Client: A phenylalanine on a loop stands out in this mostly helical site on a DUF86 domain-containing protein from Rufibacter. I have a nanobody design for it, with residues numbered sequentially along each chain rather than by an antibody scheme.

Target: MRNKQGDVQRLQHIADAISDIEAFTKGVTFDSFSSNRMMVLACVKCFEIIGEAAGHLSEETKAEYTSIDWRNVKAFRNLMVHEYFKVSDRLVWQIIESNLPDLKRVVAKAIAALNTNLD

Starting nanobody: QVQLVESGGGLVQAGGSLRLSCAASGSSISDSDMGWYRQAPGKQRELVATILGADITAYADSVKGRFTISRDNAKNTVYLQMNSLKPEDTAVYYCRHILYVDGLYYYYWGQGTQVTVSS

In silico complex, binder last:
């Protein structure tokens, strides 16, 4: 289990990956998303980064932000496997629409709080 | 060694219900990617339902609203509740477990359980 000192970097990796997903999908419909395999795979790679970083967050940080189910966020790293079975476009899109807005907000709040404590 | 054992298949009349179970051993299914796939004679194996993390689920369009995937971490078991069964649901049903360890994905499949839906 990693300590709290590295959590700012892990949260920053999550924030950057969310920003990338948002940039990739700006103005995109599901139909366009699902027919653009490069975009789908790019988003899935970003979700792998998010899931890996979330898996290394300290228990202290996860306990402070319980509005996010960090077990779900950690599981985003498995989305690449779903692409091998060609099932995951709808799942990936569902996660973008349903999970990312709250995760983005909570991660930004956590970064701000941790930076304040370091000062 | 990871093993998956499916049970609960059988013969049922159209409109009926069955509950499939997949008991895992040799690895915890907590927060992992578990899924149900099926293969009808002469067809390719297709996803039926998947559960990711704590409670993120996805379903094939052909079963949405009729089938429910769930997981009992204490029993290390994943379930597929199949309601309103149709003859088209006839297939061998397979459980799948995906582990992510040190950046690598490991895939485990059960031996399958036959579901036959008579008209």

Consultant: Every structure and binding effect we discuss comes from computation, not from experiment.

Client: How does D55->Y + I56->L + I98->F fare? In CDR2, D55 hydrogen-bonds to target N72 through backbone and side chain, and I56 rests against N72. In CDR3, I98 touches target V81.

Consultant: It is expected to reduce affinity sharply, so the starting design remains the current lead. No reliable binding pose emerges. Tyrosine may be too large to preserve the N72 bonds, but any of the mutations could be responsible.

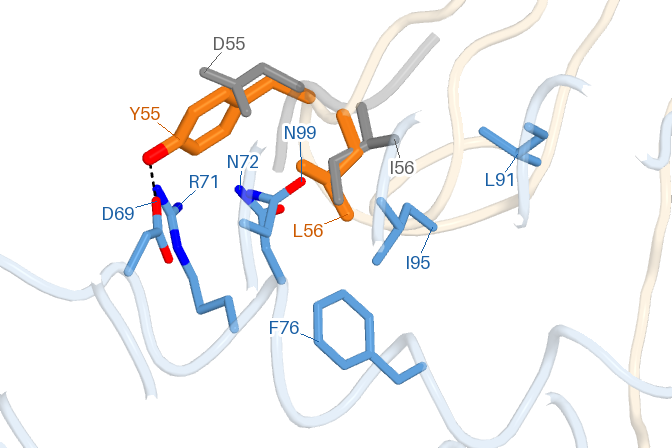
I56->L and D55->Y near target N72, F76 and L91, with old side chains gray, new ones orange and target residues blue. Only one of the repeated predictions is pictured each time, with dashes for its possible hydrogen bonds; a bond that most other predictions lack is treated as absent in the text.

Client: What about D33->E + T50->I + L52->I? D33 lies against target N78 and hydrogen-bonds to target H82. T50 also touches H82, and L52 meets target A75.

Consultant: Affinity is expected to stay about the same, and the mutations are not kept. The pose shifts: I50 meets target L91, I52 spans target A75 and L79, and binder D31 gains a salt bridge to target K74. However, E33 approaches the like-charged target E83, and CDR3 loses some packing on target V81. Gains and losses plausibly cancel.

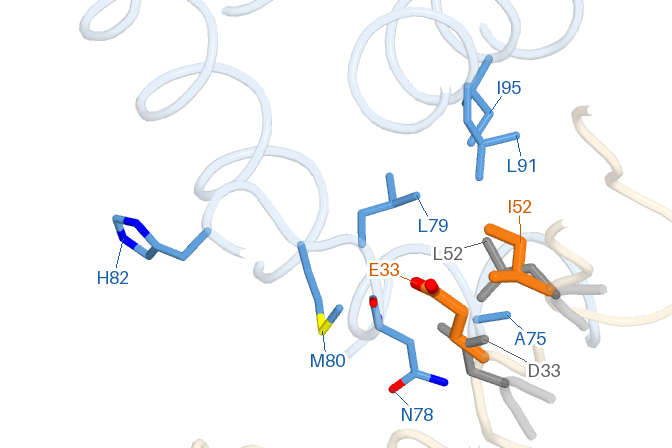
L52->I and D33->E beside target A75, N78, L79 and H82.

Client: And A54->F + D55->N + A58->F? A54 touches target R71, both A54 and D55 hydrogen-bond to target N72, and A58 sits against target L91.

Consultant: This variant is expected to enhance affinity greatly and becomes the current lead. F54 keeps the alanine's contacts and N55 retains both N72 bonds, while F58 spreads across target V87, R90 and L91. A ring probably covers those aliphatic side chains and the arginine's stem better than a methyl can, though its contribution isn't isolated.

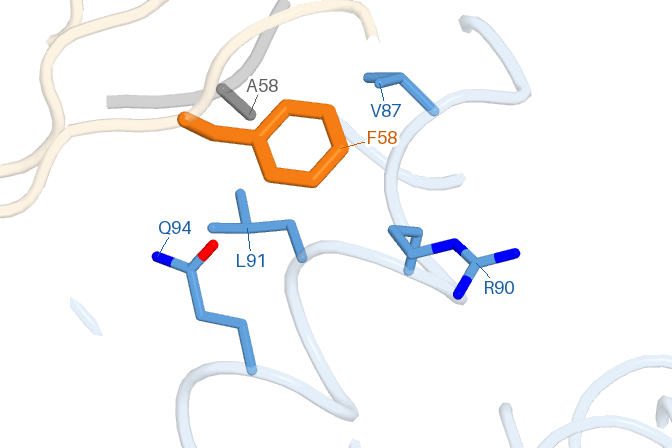
A58->F among target V87, R90, L91 and Q94.

Client: From there, what of D33->F + T57->W + Y105->F? D33 bonds to target H82, the T57 backbone bonds to target Q94, and Y105 leans on target N78 and V81.

Consultant: Together they are expected to reduce affinity severely, and the lead is unchanged. The nanobody cannot be placed with confidence. Large rings at 33 and 57 may crowd spots suited to small polar residues.

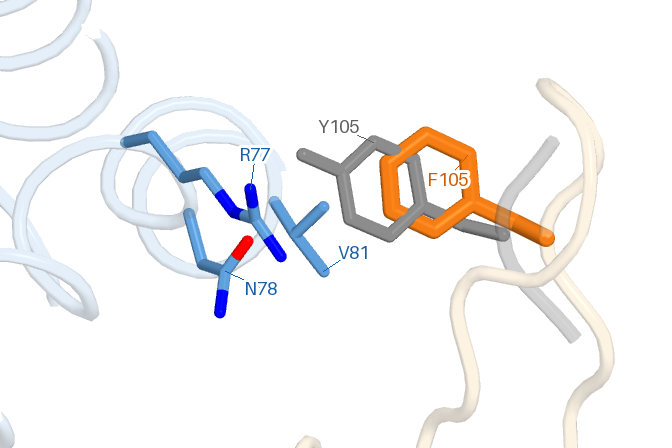
Y105->F laid onto the earlier design's pose, near target R77, N78 and V81.

Client: Consider T50->L + F58->Y. T50 now only grazes target H82, and F58 covers target V87, R90 and L91.

Consultant: The pair is expected to enhance affinity, so both mutations enter the current lead. L50 packs against H82, and binder L52 picks up target L79. Y58 keeps R90 and L91 but loses V87. Leucine's longer reach toward the histidine ring is a likely source of the gain, although the two mutations arrive together.

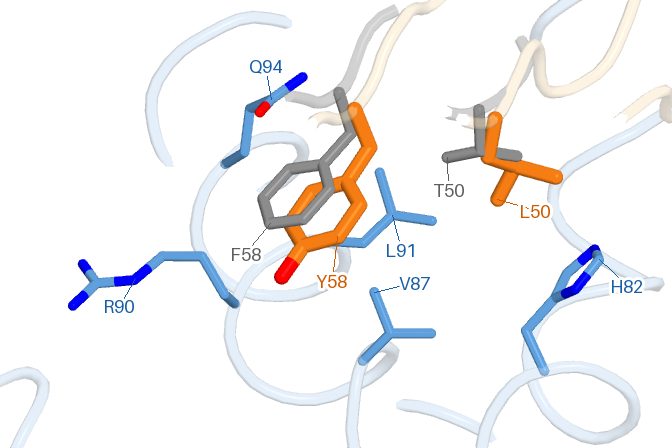
F58->Y and T50->L with target H82, V87, R90 and L91.

Client: What happens with L50->T + Y58->A + Y106->H? L50 meets target H82, Y58 lies over target R90 and L91, and Y106 has no stable target contact.

Consultant: That is expected to reduce affinity markedly, and it is dropped. T50 only brushes target V87 and L91, A58 reaches just L91, and H106 finds no steady partner. Binder R96 also loses target F85. The smaller side chains at 50 and 58 probably leave the interface underfilled.

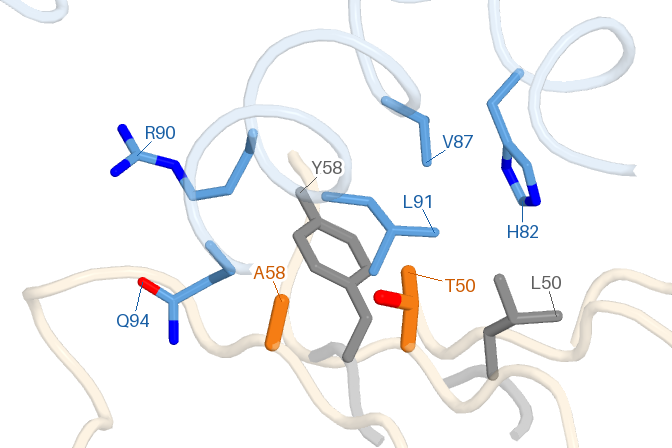
Y58->A and L50->T facing target H82, V87, R90 and L91.

Client: How about F54->M + I56->V + I98->M? F54 rests on target R71 with a backbone bond to target N72, I56 touches target N72 and F76, and I98 meets target V81.

Consultant: The lead stays, as this set is expected to reduce affinity steeply. There is no dependable pose to explain why. All the replacements are hydrophobic, which suggests that shape matters in at least one of these positions.

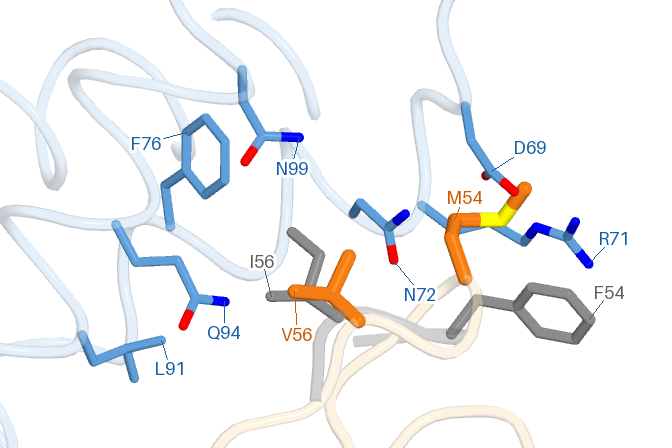
I56->V and F54->M laid onto the earlier design's pose, near target R71, N72 and F76.

Client: And I56->V + Y100->S + Y107->K? I56 contacts target N72 and F76, Y100 lies along target R77, and Y107 touches target V81.

Consultant: These are expected to reduce affinity greatly and are set aside. The binding geometry is uncertain. Losing both CDR3 rings may strip away packing, and lysine brings a charge to a position facing nonpolar valine.

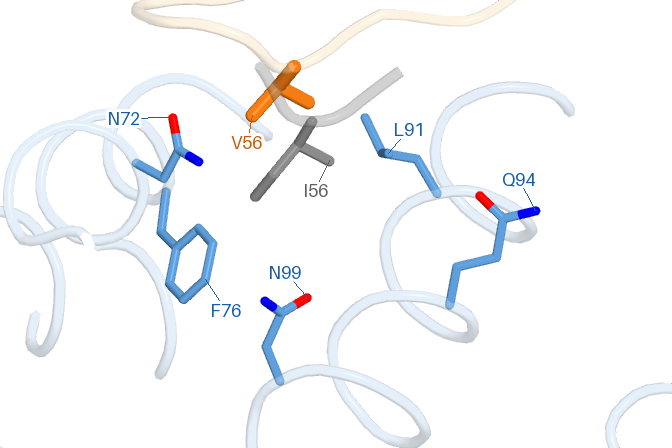
I56->V near target N72, F76 and L91.

Client: Take N55->V + I98->Y + Y105->I. N55 bonds to target N72, and I98 and Y105 share target V81. Y105 also hydrogen-bonds to target N78 and the target R77 backbone.

Consultant: The variant is expected to reduce affinity by a wide margin and is not adopted. No trustworthy pose results, but valine and isoleucine cannot make side-chain hydrogen bonds, which may matter opposite the two target asparagines.

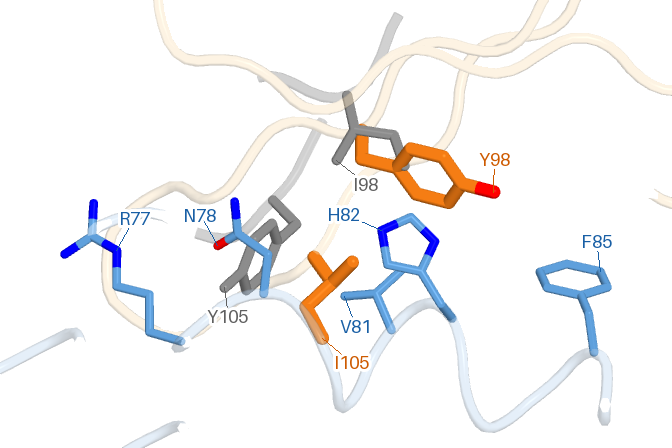
Y105->I and I98->Y beside target R77, N78, V81 and H82.

Client: What does L50->T + F54->A + Y58->A do? On the target, L50 contacts H82, F54 contacts R71 and N72, and Y58 contacts R90 and L91.

Consultant: It is expected to reduce affinity substantially, so the lead holds. T50 and A54 keep the same partners, but A58 loses R90, and binder D33 and Y105 lose their bonds to target N78. This is the starting design with only D55->N, so that mutation alone does not deliver the lead's predicted advantage. Bulk in CDR2 seems to matter.

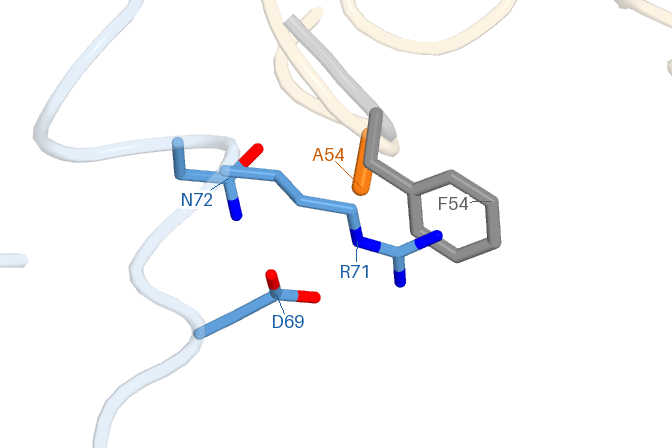
F54->A next to target D69, R71 and N72.

Client: And L50->Y + Y58->W + Y105->F? L50 sits against target H82 and Y58 against target R90 and L91, while Y105 bonds to target R77 and N78.

Consultant: The combination is expected to reduce affinity strongly and is not kept. Y50 gains a hydrogen bond to H82, and W58 gains one to target S88 while leaving R90. F105 still touches target N78 and V81 but, lacking the hydroxyl, makes neither of the old bonds. The new bonds apparently don't repay those losses, or the larger rings fit less well.

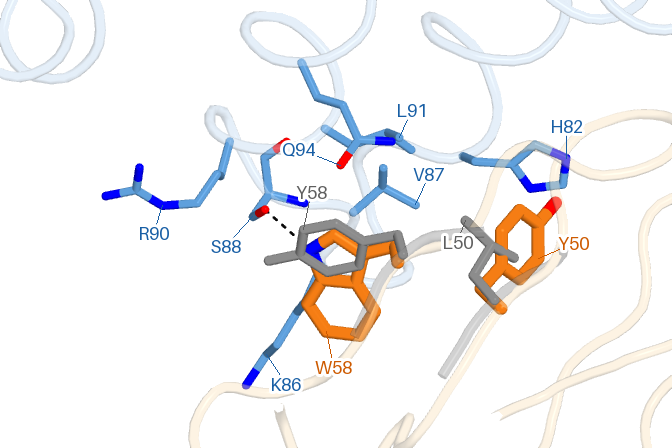
Y58->W and L50->Y around target H82, S88, R90 and L91.

Client: What of F54->G + T57->S + R96->K? F54 lies on target R71, the backbones at 54 and 57 bond to target N72 and Q94, and R96 touches target F85.

Consultant: They are expected to reduce affinity sharply, leaving the lead in place. Both backbone bonds survive, but G54 has no side chain to lay on R71, and K96 hardly reaches F85. Lost packing, perhaps with a floppier CDR2, is the likely cost.

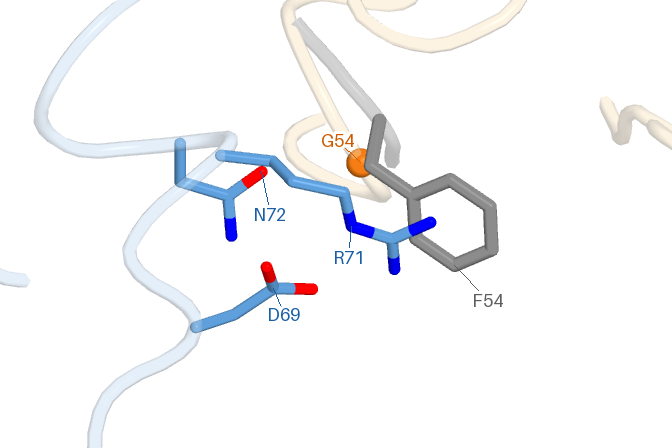
F54->G by target D69, R71 and N72.

Client: How does L50->V + R96->K + Y100->L compare? The existing residues touch target H82, F85 and R77, respectively.

Consultant: This is expected to reduce affinity greatly too, and none is retained. L100 still meets R77, but V50 and K96 only skim their partners, and binder L52 loses target L79. Valine, like threonine, may be too short to serve well at 50.

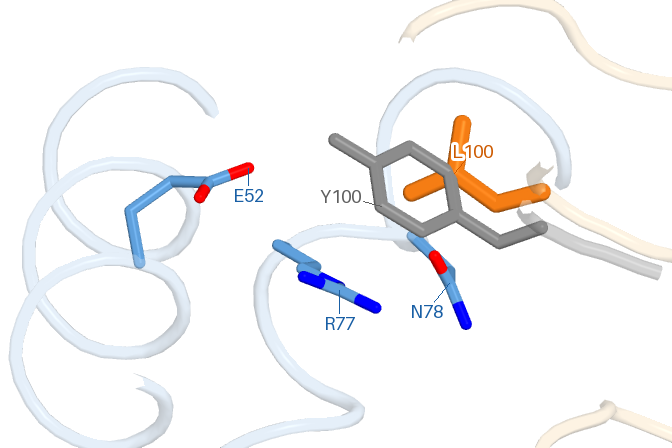
Y100->L near target E52, R77 and N78.

Client: What about Y58->F + L104->S + Y105->N? Y58 covers target R90 and L91, and L104 has no lasting target contact. Y105 bonds to target R77 and N78 and touches target V81.

Consultant: This variant is expected to enhance affinity and takes over as the current lead. F58 regains target V87, N105 keeps an N78 bond and the V81 contact, and S104 remains without a steady partner. Binder L52 trades target A75 for H82 and L91, F54 adds target D69, and D33 lets go of target N78. Asparagine seems to supply the useful polar contact without a ring, though no single mutation can take the credit.

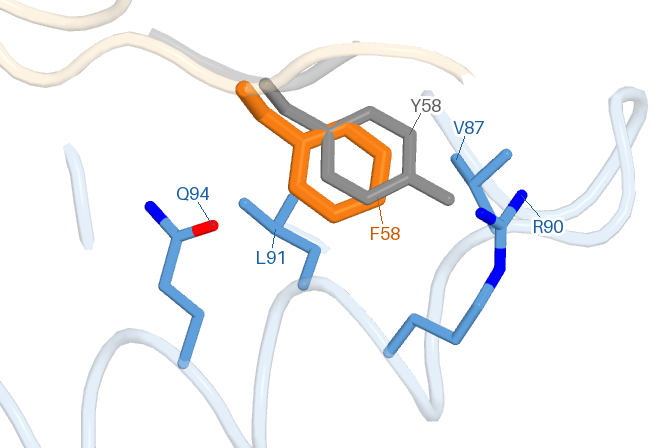
Y58->F against target V87, R90, L91 and Q94.

Client: And G53->R + Y107->I? G53 lightly brushes target R71, N72 and A75, while Y107 rests on target V81.

Consultant: The pair is expected to reduce affinity severely and is discarded. With no reliable pose, I can only suggest that arginine is too bulky there and is repelled by target R71. Losing the ring at 107 may contribute.

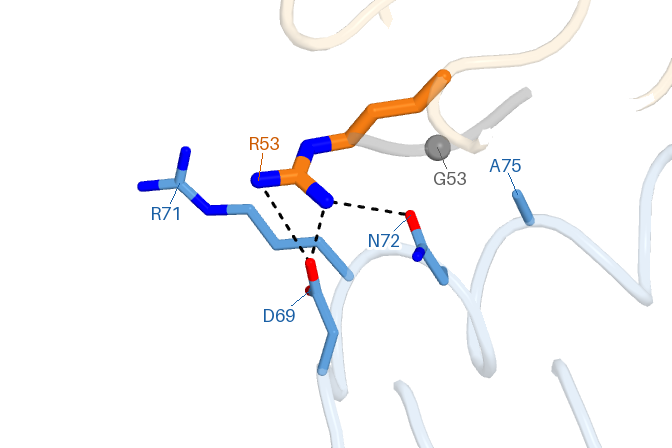
G53->R beside target D69, R71, N72 and A75.

Client: Consider I56->V + Y100->K + Y107->Q. On the target, I56 meets N72 and F76, Y100 meets R77 and N78, and Y107 meets V81.

Consultant: It is expected to reduce affinity markedly, so the lead stands. K100 forms a salt bridge with target E52 but sits near the positive R77. V56 loses F76, Q107 scarcely reaches V81, and binder N105 loses its N78 bond. Repulsion and thinner packing probably outweigh the salt bridge.

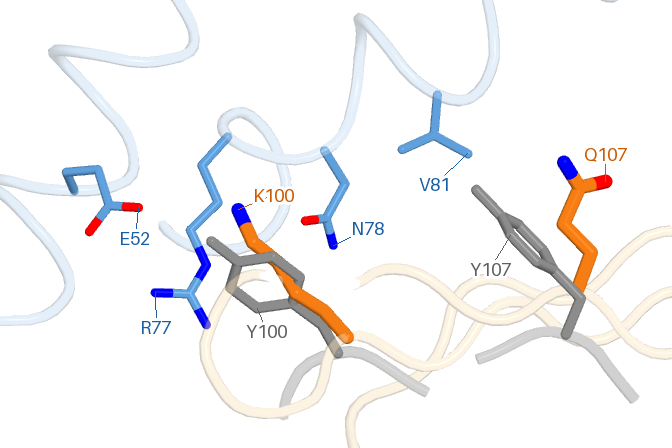
Y100->K and Y107->Q with target E52, R77, N78 and V81.

Client: What comes of L52->I + F58->P + Y100->T? L52 touches target H82 and L91, F58 spans target V87, R90 and L91, and Y100 lies against target R77 and N78.

Consultant: These are expected to reduce affinity steeply and are not carried forward. I52 keeps both partners, but P58 holds only L91 and T100 just grazes N78. The bonds from binder T57 to target Q94 and from N105 to target N78 disappear. Removing both rings likely costs packing, and proline may distort the neighbouring backbone.

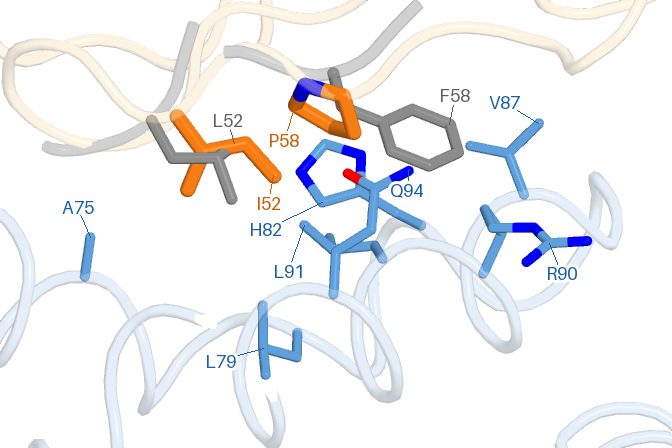
L52->I and F58->P among target H82, V87, R90, L91 and Q94.

Client: Which design comes out best overall?

Consultant: The one carrying T50->L + A54->F + D55->N + A58->F + L104->S + Y105->N. Together these are expected to enhance affinity greatly over the start, and the interface is predicted with confidence.

Final nanobody: QVQLVESGGGLVQAGGSLRLSCAASGSSISDSDMGWYRQAPGKQRELVALILGFNITFYADSVKGRFTISRDNAKNTVYLQMNSLKPEDTAVYYCRHILYVDGSNYYYWGQGTQVTVSS

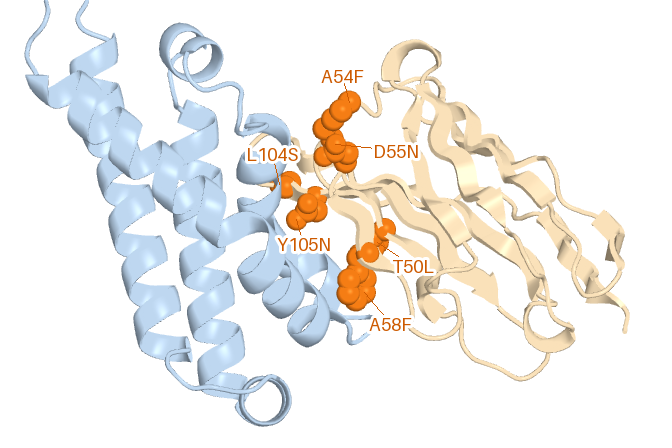
The whole final complex, with the target pale blue, the binder pale orange and side chains that differ from the start as orange spheres.

Client: So what does this target want from a binder?

Consultant: The predictions favor a well-filled CDR2: phenylalanine at 58 over target V87, R90 and L91, another at 54 against target D69 and R71, leucines at 50 and 52 around target H82, and isoleucine at 56 reaching target F76. Compact polar residues supply hydrogen bonds, with binder D33, N55 and N105 pairing with target H82, N72 and N78, and the T57 backbone with target Q94.

In CDR3, they favor keeping Y100 along target R77, and I98 and Y107 on target V81. The framework takes part as well: Y37 and W109 meet the target's loop phenylalanine, F85, while L47 touches target V87 and D61 forms a salt bridge with target R90.

They disfavor variants that shrink the packing residues, put bulk at 53, remove side-chain hydrogen bonding at 33 or 105, or place positive charge beside target R71 or R77. Because the mutations come in groups, each preference for a single position remains an inference.